# Shaping a nanobody against a bacterial carboxypeptidase regulatory-like domain

This site poses a problem of mixed chemistry. Its strands and loops set charged side chains beside hydrophobic ones, so a binder must cover greasy surface without burying charges that have no partner. The target is a bacterial carboxypeptidase regulatory-like domain-containing protein, and the binder is a 118-residue nanobody. All structures and binding effects described here are computed, not measured.

Target sequence: MNKLLFAVVFASFLASACSSGGPVNYPVAGEVILDGKPVGNKDDAVIRFETTDNKGNTSESFVVEGKYLVKLTEGNYKVSLTWSKKTGKILKTKIAGPGQESEEIIQMIPVKYGAQSTLKRDISAKNLRHDFDLKSK

Starting nanobody: QVQLVETGGGLVQPGGSLKLSCAASGSIFKNYKMGWYRQAPGKQRELVATMTSYGLIKSEDSVKGRFTISRDNAKNTVYLQMNSLKPEDTAVYYCNAIVEGVIWISYWGQGTQVTVSS

Structure prediction before any mutation:
């Protein structure tokens, strides 16, 4: 068996691997539970991943029956959630323009996981499952 | 406070197209979840399409492939491109904005009529 032939094939393989330099997106999935209950219905809940490197990159997924799937590059992320429920309460205000109205929204996610979230996750090819067991208290 | 003004409705024949616009005022549009809803006579208001501030889209199955939601943050405007219109799409179309703050508020526009008829 010719050793030179093996060396050439090995070097070609490594060179091809090095030339594929674009960012790789990984399928990140998991469950989101609040007080033991699955988060989200059809389109009322969103999980958001923002990179912590100040590039401003944000990726989102709907959370549906406690499950999400989002494509992310490797890195460190701040994670935040929203889960909006319309109360049905119409807020009658004098608005410029006839017929306009507003409706109260309850945010089901505690602010410590939403607007003021401190949740962080490190995403790598070896840890693509990330679950969130949230407590309102 | 947010004000929403829909335009672009009208009468169109089956198979035709319309583009709805909703201009928003009164605060920072780029942070809003925007949506289009419709209400046909005798029915409840139903979701057509929504878009989060970062561009995550949800559309109802009955309009997928025909309707496209988009936004222009520089113009504080959300759009609904409606293609291949059917008589079943006849409704008043409402713009919706969800604005987060100390309390969260859903704002509605006055609506624009879309009528699909031969």
């Amino acid at each position: 068996m010719n050793k030179l032939l093996f060396a050439v094939v090995f070097a070609s393989f490594l060179a091809s691997a090095c030339s594929s330099g674009g960012p790789v997106n990984y399928p990140v999935a998991g469950e989101v539970i609040l007080d033991g209950k699955p988060v989200g219905n059809k389109d009322d809940a969103v999980i958001r991943f923002e990179t912590t490197d100040n590039k401003g990159n944000t990726s989102e997924s709907f959370v549906v029956e406690g499950k999400y799937l989002v494509k992310l590059t490797e890195g460190n992320y701040k994670v935040s959630l929203t889960w909006s429920k319309k109360t049905g309460k119409i807020l009658k205000t004098k608005i410029a323009g006839p017929g306009q109205e507003s409706e109260e929204i309850i945010q089901m996610i505690p602010v410590k996981y939403g607007a003021q979230s401190t949740l962080k996750r490190d995403i790598s090819a070896k840890n693509l499952r990330h679950d969130f067991d949230l407590k309102s208290k | 406070q947010v004000q929403l003004v829909e335009t672009g409705g009208g009468l169109v024949q089956p198979g035709g197209s319309l583009k709805l616009s909703c201009a928003a005022s009164g605060s920072i549009f780029k942070n809003y979840k925007m949506g289009w809803y419709r209400q046909a006579p005798g029915k409840q208001r139903e979701l057509v399409a929504t878009m989060t501030s970062y561009g995550l889209i949800k559309s109802e199955d009955s309009v997928k492939g025909r309707f496209t939601i988009s936004r222009d943050n520089a113009k504080n405007t959300v759009y609904l491109q409606m293609n291949s219109l059917k008589p079943e799409d006849t409704a008043v179309y409402y713009c919706n904005a969800i604005v987060e703050g100390v309390i969260w508020i859903s704002y509605w526009g006055q609506g624009t009529q879309v009528t699909v008829s031969s």

Numbering runs sequentially along each chain, not by an antibody scheme. At the start, the binder's CDR2 loop lies against target Arg48, Glu60 and Phe62, while its CDR3 loop pairs backbone to backbone with target Glu103 and Ile105. Each mutant is made from the working design, the best so far, and compared with it.

## CDR2 and the flank of CDR3

Q: Could p.Leu56Lys give the binder a tighter hold on the target?

A: No, the predicted hold is far looser. Binder Leu56 rests against target Glu60, Ser61 and Phe62, and with lysine the binder cannot be placed reliably. A positive charge near glutamate looks attractive, but hydrophobic cover for the phenylalanine ring probably matters more.

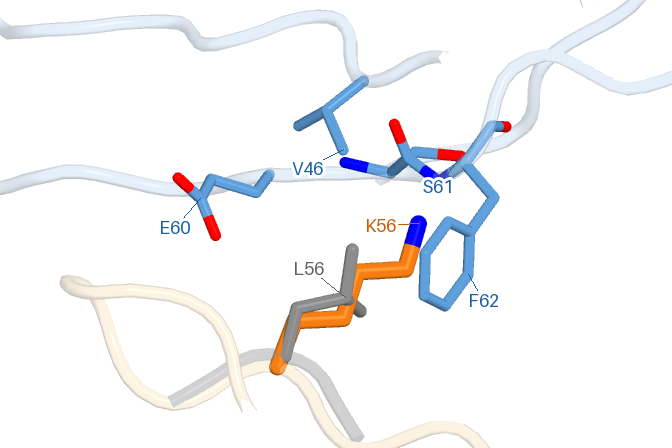
The p.Leu56Lys mutant laid onto the earlier design's pose, with the old side chain gray, the new one orange, and target Val46, Glu60, Ser61 and Phe62 blue. Only one of the repeated predictions is pictured each time, with dashes for its possible hydrogen bonds; the text follows the consensus of the predictions, so the two can differ.

Q: Does p.Ile28Thr + p.Ile57Trp + p.Tyr107His bind more tightly or more loosely than the working design?

A: More tightly, by prediction, and it becomes the working design. Binder Tyr107 lies against target Ser102, whereas His107 hydrogen-bonds to target Gln100 and Ser102. Before and after, binder position 28 has no lasting contact and position 57 only grazes target Phe62. Elsewhere, binder Thr50 meets target Phe62, and binder Lys58 trades contact with target Asp43 for a hydrogen bond to the backbone of target Lys42. No single mutation can take the credit.

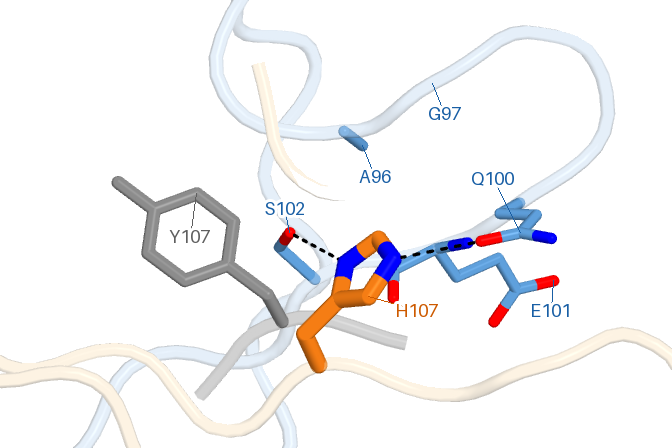
Binder p.Tyr107His near target Gln100, Glu101 and Ser102.

Q: Does p.Thr52Arg + p.Tyr54Phe improve affinity for the target?

A: No, predicted affinity drops sharply. Binder Thr52 hydrogen-bonds to target Glu60 and touches Phe62, while binder Tyr54 covers target Arg48, Thr58 and Glu60. The mutant yields no trustworthy binding geometry. Arginine may be too long for threonine's place, though losing the tyrosine hydroxyl could also matter.

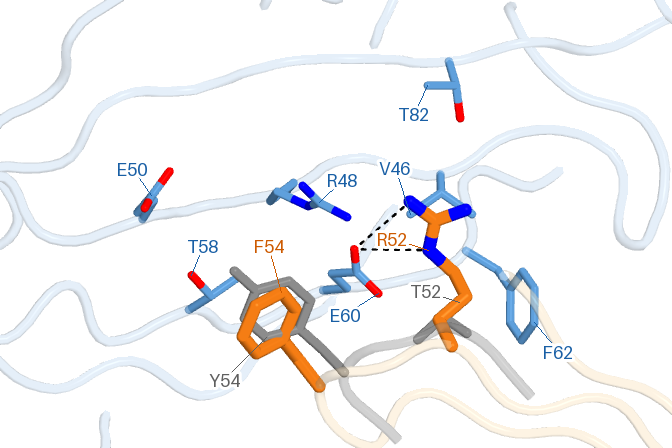
Binder p.Thr52Arg + p.Tyr54Phe with target Arg48, Thr58, Glu60 and Phe62.

Q: Would p.Ile98Gln + p.Ile105Leu outcompete the working design?

A: No, it is expected to lose. Binder Gln98 settles against target Ile105, which the isoleucine only brushes. Meanwhile the binder's own position 105 leaves target Leu91 and Ser102 for Ile95, and the salt bridge from binder Glu60 to target Lys42 disappears. Either a polar amide on hydrophobic surface or the altered branching at position 105 could be the cost.

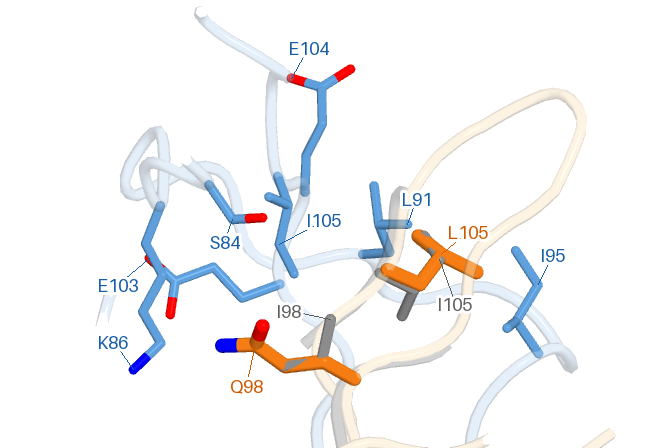
Binder p.Ile98Gln + p.Ile105Leu with target Leu91, Ile95 and Ile105.

Q: In which direction does p.Thr50Arg shift affinity?

A: Downward, with a large predicted drop. Binder position 50 still touches target Phe62, but binder Lys33 loses its hydrogen bond to the backbone of target Asp43, and binder Glu60 loses its salt bridge to target Lys42. The long, charged side chain seems to unsettle neighbouring polar contacts.

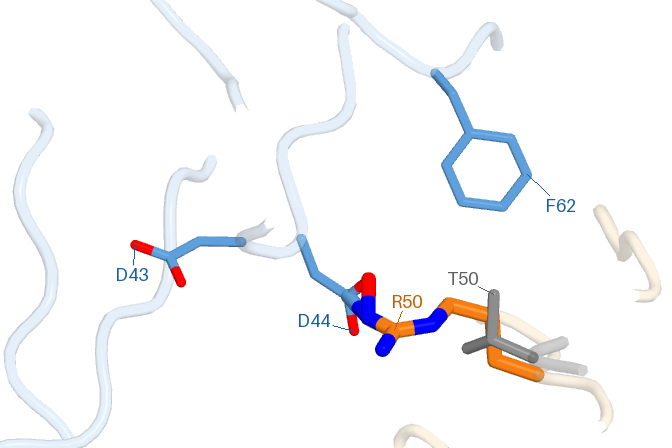
Binder p.Thr50Arg beside target Asp43, Asp44 and Phe62.

## CDR3 along the target strand

Q: Does p.Thr28Val + p.Ser106Leu bind less or more avidly than the working design?

A: About equally avidly, as modelled, so neither mutation is kept. Binder position 28 remains without a steady partner. Binder Leu106 preserves serine's backbone hydrogen bond to target Glu103 and its contacts with target Glu103 and Ile105, and also reaches Lys86. Binder Tyr37 and Trp108 gain hydrogen bonds to target Asp43 and Glu103 respectively, but the salt bridge to target Lys42 is lost, perhaps offsetting them.

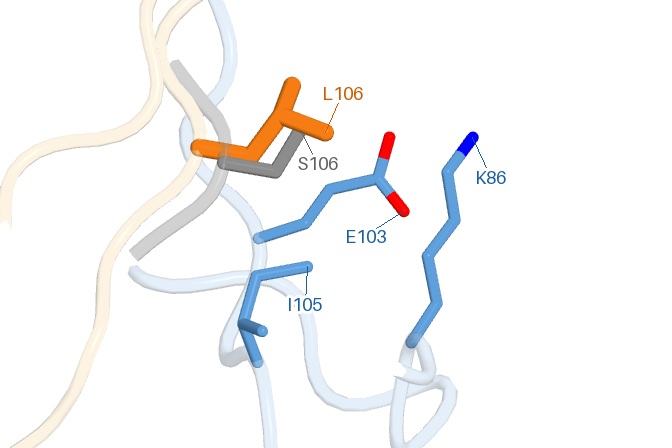
Binder p.Ser106Leu with target Lys86, Glu103 and Ile105.

Q: Could p.Ser106Leu + p.His107Tyr give the binder a tighter hold?

A: Yes, the computed hold is tighter, and both mutations carry forward. Binder Leu106 again reaches target Lys86, binder Trp108 again hydrogen-bonds to target Glu103, and the same salt bridge goes. Binder Tyr107 gives up histidine's hydrogen bonds and simply leans on target Ser102. Since leucine brings no clear gain in the previous mutant, it may work better beside tyrosine, although the two mutants also differ at position 28.

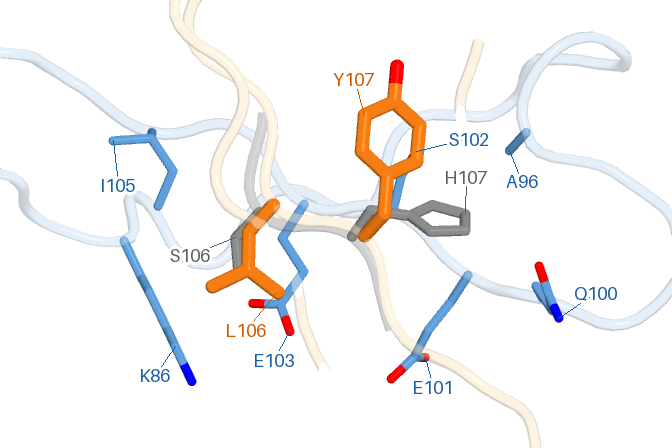
Binder p.Ser106Leu + p.His107Tyr with target Lys86, Gln100, Ser102, Glu103 and Ile105.

Q: Does p.Ile105Phe + p.Leu106Trp bind more tightly or more loosely than the working design?

A: Far more loosely, by prediction. Binder Ile105 contacts target Leu91, and binder Leu106 lies across target Lys86, Glu103 and Ile105. With both aromatics present, no dependable bound arrangement emerges. Their bulk may hinder the close approach that backbone pairing needs.

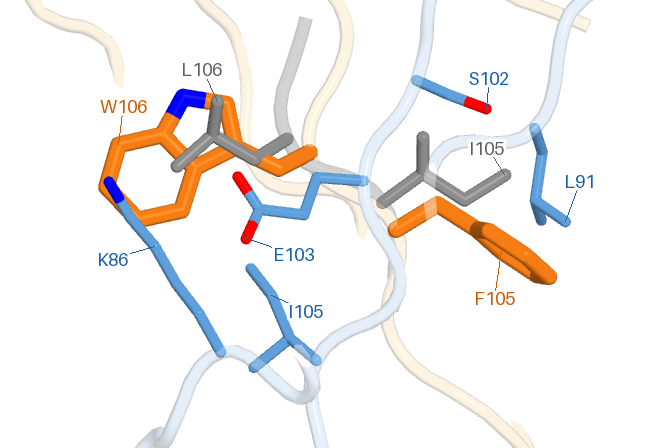
Binder p.Ile105Phe + p.Leu106Trp with target Lys86, Leu91, Glu103 and Ile105.

## The CDR2 patch and the CDR3 strand

Q: Does p.Tyr54His improve affinity?

A: No, predicted affinity is about steady, and tyrosine stays. Binder His54 keeps contact with target Thr58 and Glu60 and forms hydrogen bonds to target Arg48 and Glu60. Such bonds compete with water, which may explain why they do no better than tyrosine's broader ring.

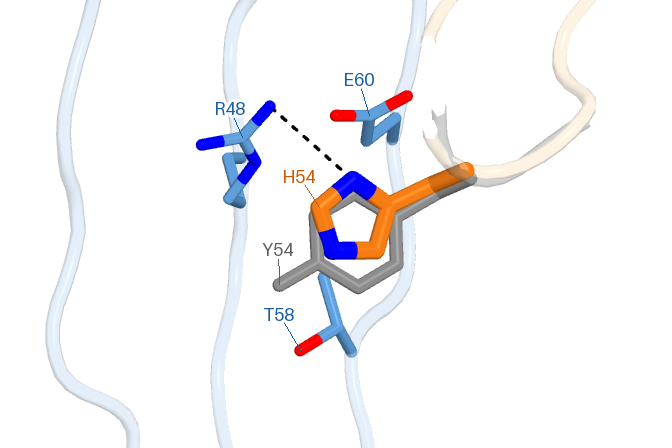
Binder p.Tyr54His against target Arg48, Thr58 and Glu60.

Q: Would p.Trp57Ile + p.Leu106Gly outcompete the working design?

A: No, it is predicted to lose. Binder Gly106 retains the backbone hydrogen bond but has no side chain to lay over target Lys86, Glu103 and Ile105. Binder position 57 skims target Phe62 either way, while binder Leu47 and Thr50 lose touch with target Asp43. Lost packing and added flexibility at position 106 are plausible causes, but the glycine is not tested alone.

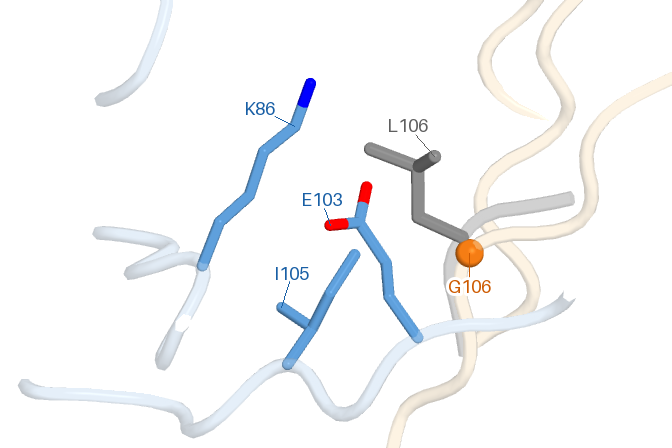
Binder p.Leu106Gly with target Lys86, Glu103 and Ile105.

Q: Which way does p.Ile105Phe shift affinity?

A: Downward; computed affinity falls steeply. Binder Phe105 still meets target Leu91, but binder Trp108 loses its contact with target Glu101 and its hydrogen bond to Glu103, gaining a backbone hydrogen bond to Gln100 instead. The larger ring apparently disturbs the adjoining stretch of binder, even without tryptophan at position 106.

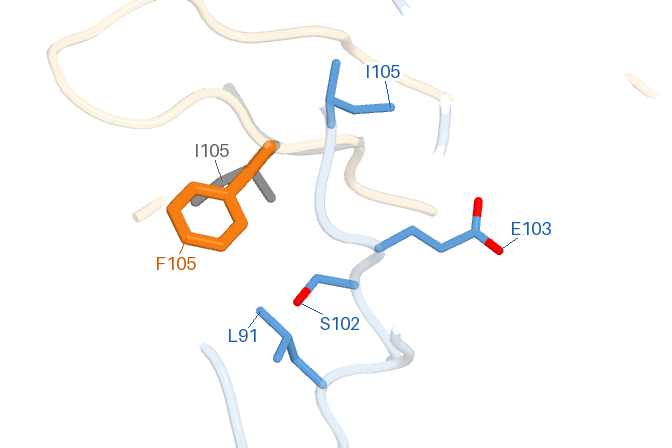
Binder p.Ile105Phe near target Leu91, Ser102 and Glu103.

Q: Does p.Thr50Val + p.Leu56Arg + p.Trp104Gln bind less or more avidly than the working design?

A: Much less avidly, as modelled. Binder Val50 loses target Asp43, and binder Arg56 loses target Ser61. Binder Gln104 keeps its backbone pairing and contact with target Ile105 and hydrogen-bonds to Ser84, but gives up tryptophan's reach to target Thr82 and Gln107. The effects cannot be separated, though a positive charge at position 56 recalls the earlier lysine.

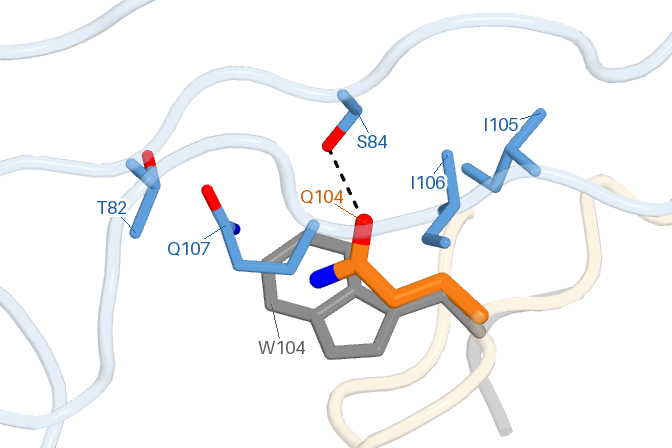
Binder p.Trp104Gln with target Thr82, Ser84, Ile105 and Gln107.

Q: Could p.Thr50Gly + p.Leu106Ser give the binder a tighter hold?

A: No, a far looser hold is predicted. Binder Gly50 loses target Phe62 and scarcely reaches Asp43, whose backbone hydrogen bond with binder Lys33 also goes. Binder Ser106 keeps the backbone pairing but no longer reaches target Lys86. Trimming both side chains probably thins the packing on both patches at once.

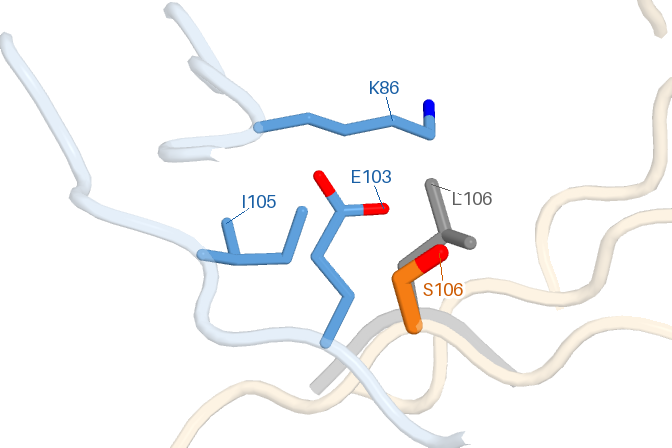
Binder p.Leu106Ser with target Lys86, Glu103 and Ile105.

## CDR1 and neighbouring CDR2

Q: Does p.Asn31Ile bind more tightly or more loosely than the working design?

A: More tightly, by prediction, and it becomes the working design. Neither residue at binder position 31 makes a lasting target contact. However, binder Tyr32 now rests on target Thr82 and hydrogen-bonds to it, and binder Leu56 extends to target Val46, while binder Leu47 and Thr50 lose their contacts. The benefit seems indirect, perhaps through a change in how CDR1 sits.

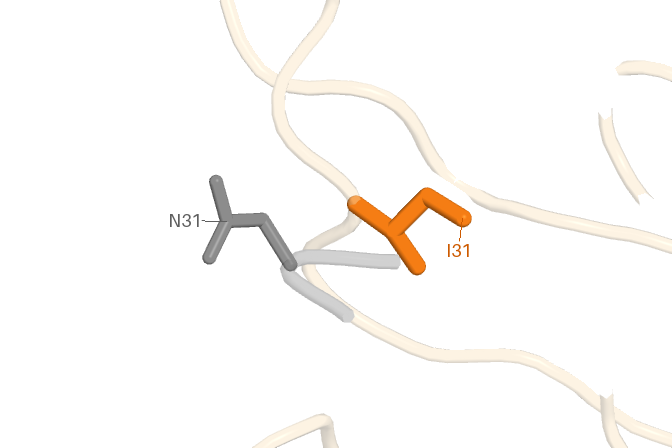
Binder p.Asn31Ile, with no target residue near enough to be drawn.

Q: Does p.Tyr54Leu + p.Trp57Val improve affinity?

A: No, predicted affinity drops. Binder Leu54 still touches target Arg48 and Glu60 but loses Thr58, and binder position 57 remains at the fringe of target Phe62. New contacts from binder Lys58 to target Asp43 and binder Trp108 to target Glu101 do not compensate. A polar ring may suit this charged patch better than leucine, though the valine could contribute.

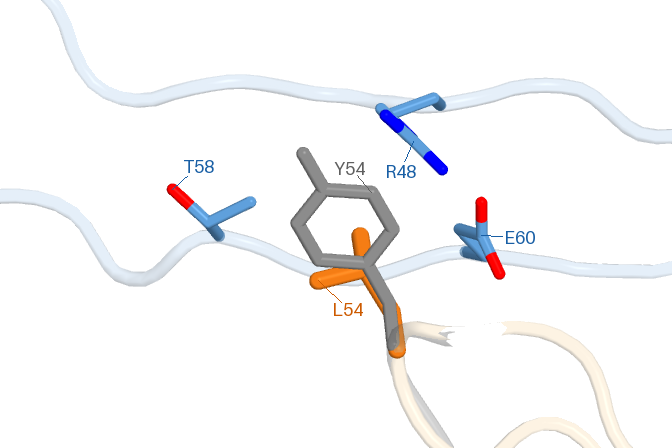
Binder p.Tyr54Leu against target Arg48, Thr58 and Glu60.

## The whole interface

The best design overall carries p.Ile28Thr + p.Asn31Ile + p.Ile57Trp + p.Ser106Leu, with position 107 back at its original tyrosine. It is predicted to bind far better than the starting nanobody, through a confidently modelled interface.

Final nanobody: QVQLVETGGGLVQPGGSLKLSCAASGSTFKIYKMGWYRQAPGKQRELVATMTSYGLWKSEDSVKGRFTISRDNAKNTVYLQMNSLKPEDTAVYYCNAIVEGVIWILYWGQGTQVTVSS

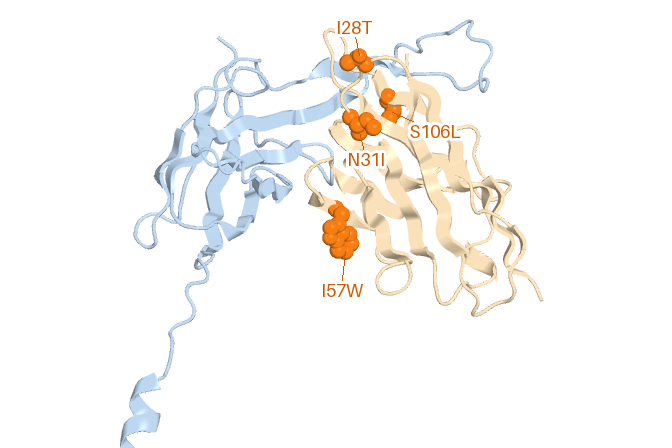
The final complex, with the target pale blue, the binder pale orange, and side chains that differ from the start as orange spheres.

In CDR3, the predictions favor backbone pairing with target Glu103 and Ile105, covered by well-fitted, largely hydrophobic side chains. Binder Trp104 supplies a broad ring, Ile105 a compact branched group against target Leu91, and Leu106 a medium-sized side chain beside Tyr107. Binder Trp108 adds a hydrogen bond to target Glu103.

In CDR2, they favor small, polar Thr52 facing target Glu60, a polar ring (tyrosine or histidine) at binder position 54, and hydrophobic Leu56 over target Val46 and Phe62. In CDR1, they favor Ile31 behind the contact surface, with binder Tyr32 and Lys33 hydrogen-bonding to target Thr82 and the backbone of Asp43.

The clearest things to avoid, each predicted to be very costly alone, are arginine at binder position 50, lysine at 56 and phenylalanine at 105. Shrinking positions 50, 104 or 106 also fares poorly, though only combinations test this. Despite the target's acidic residues, the predictions favor a close fit over added positive charge.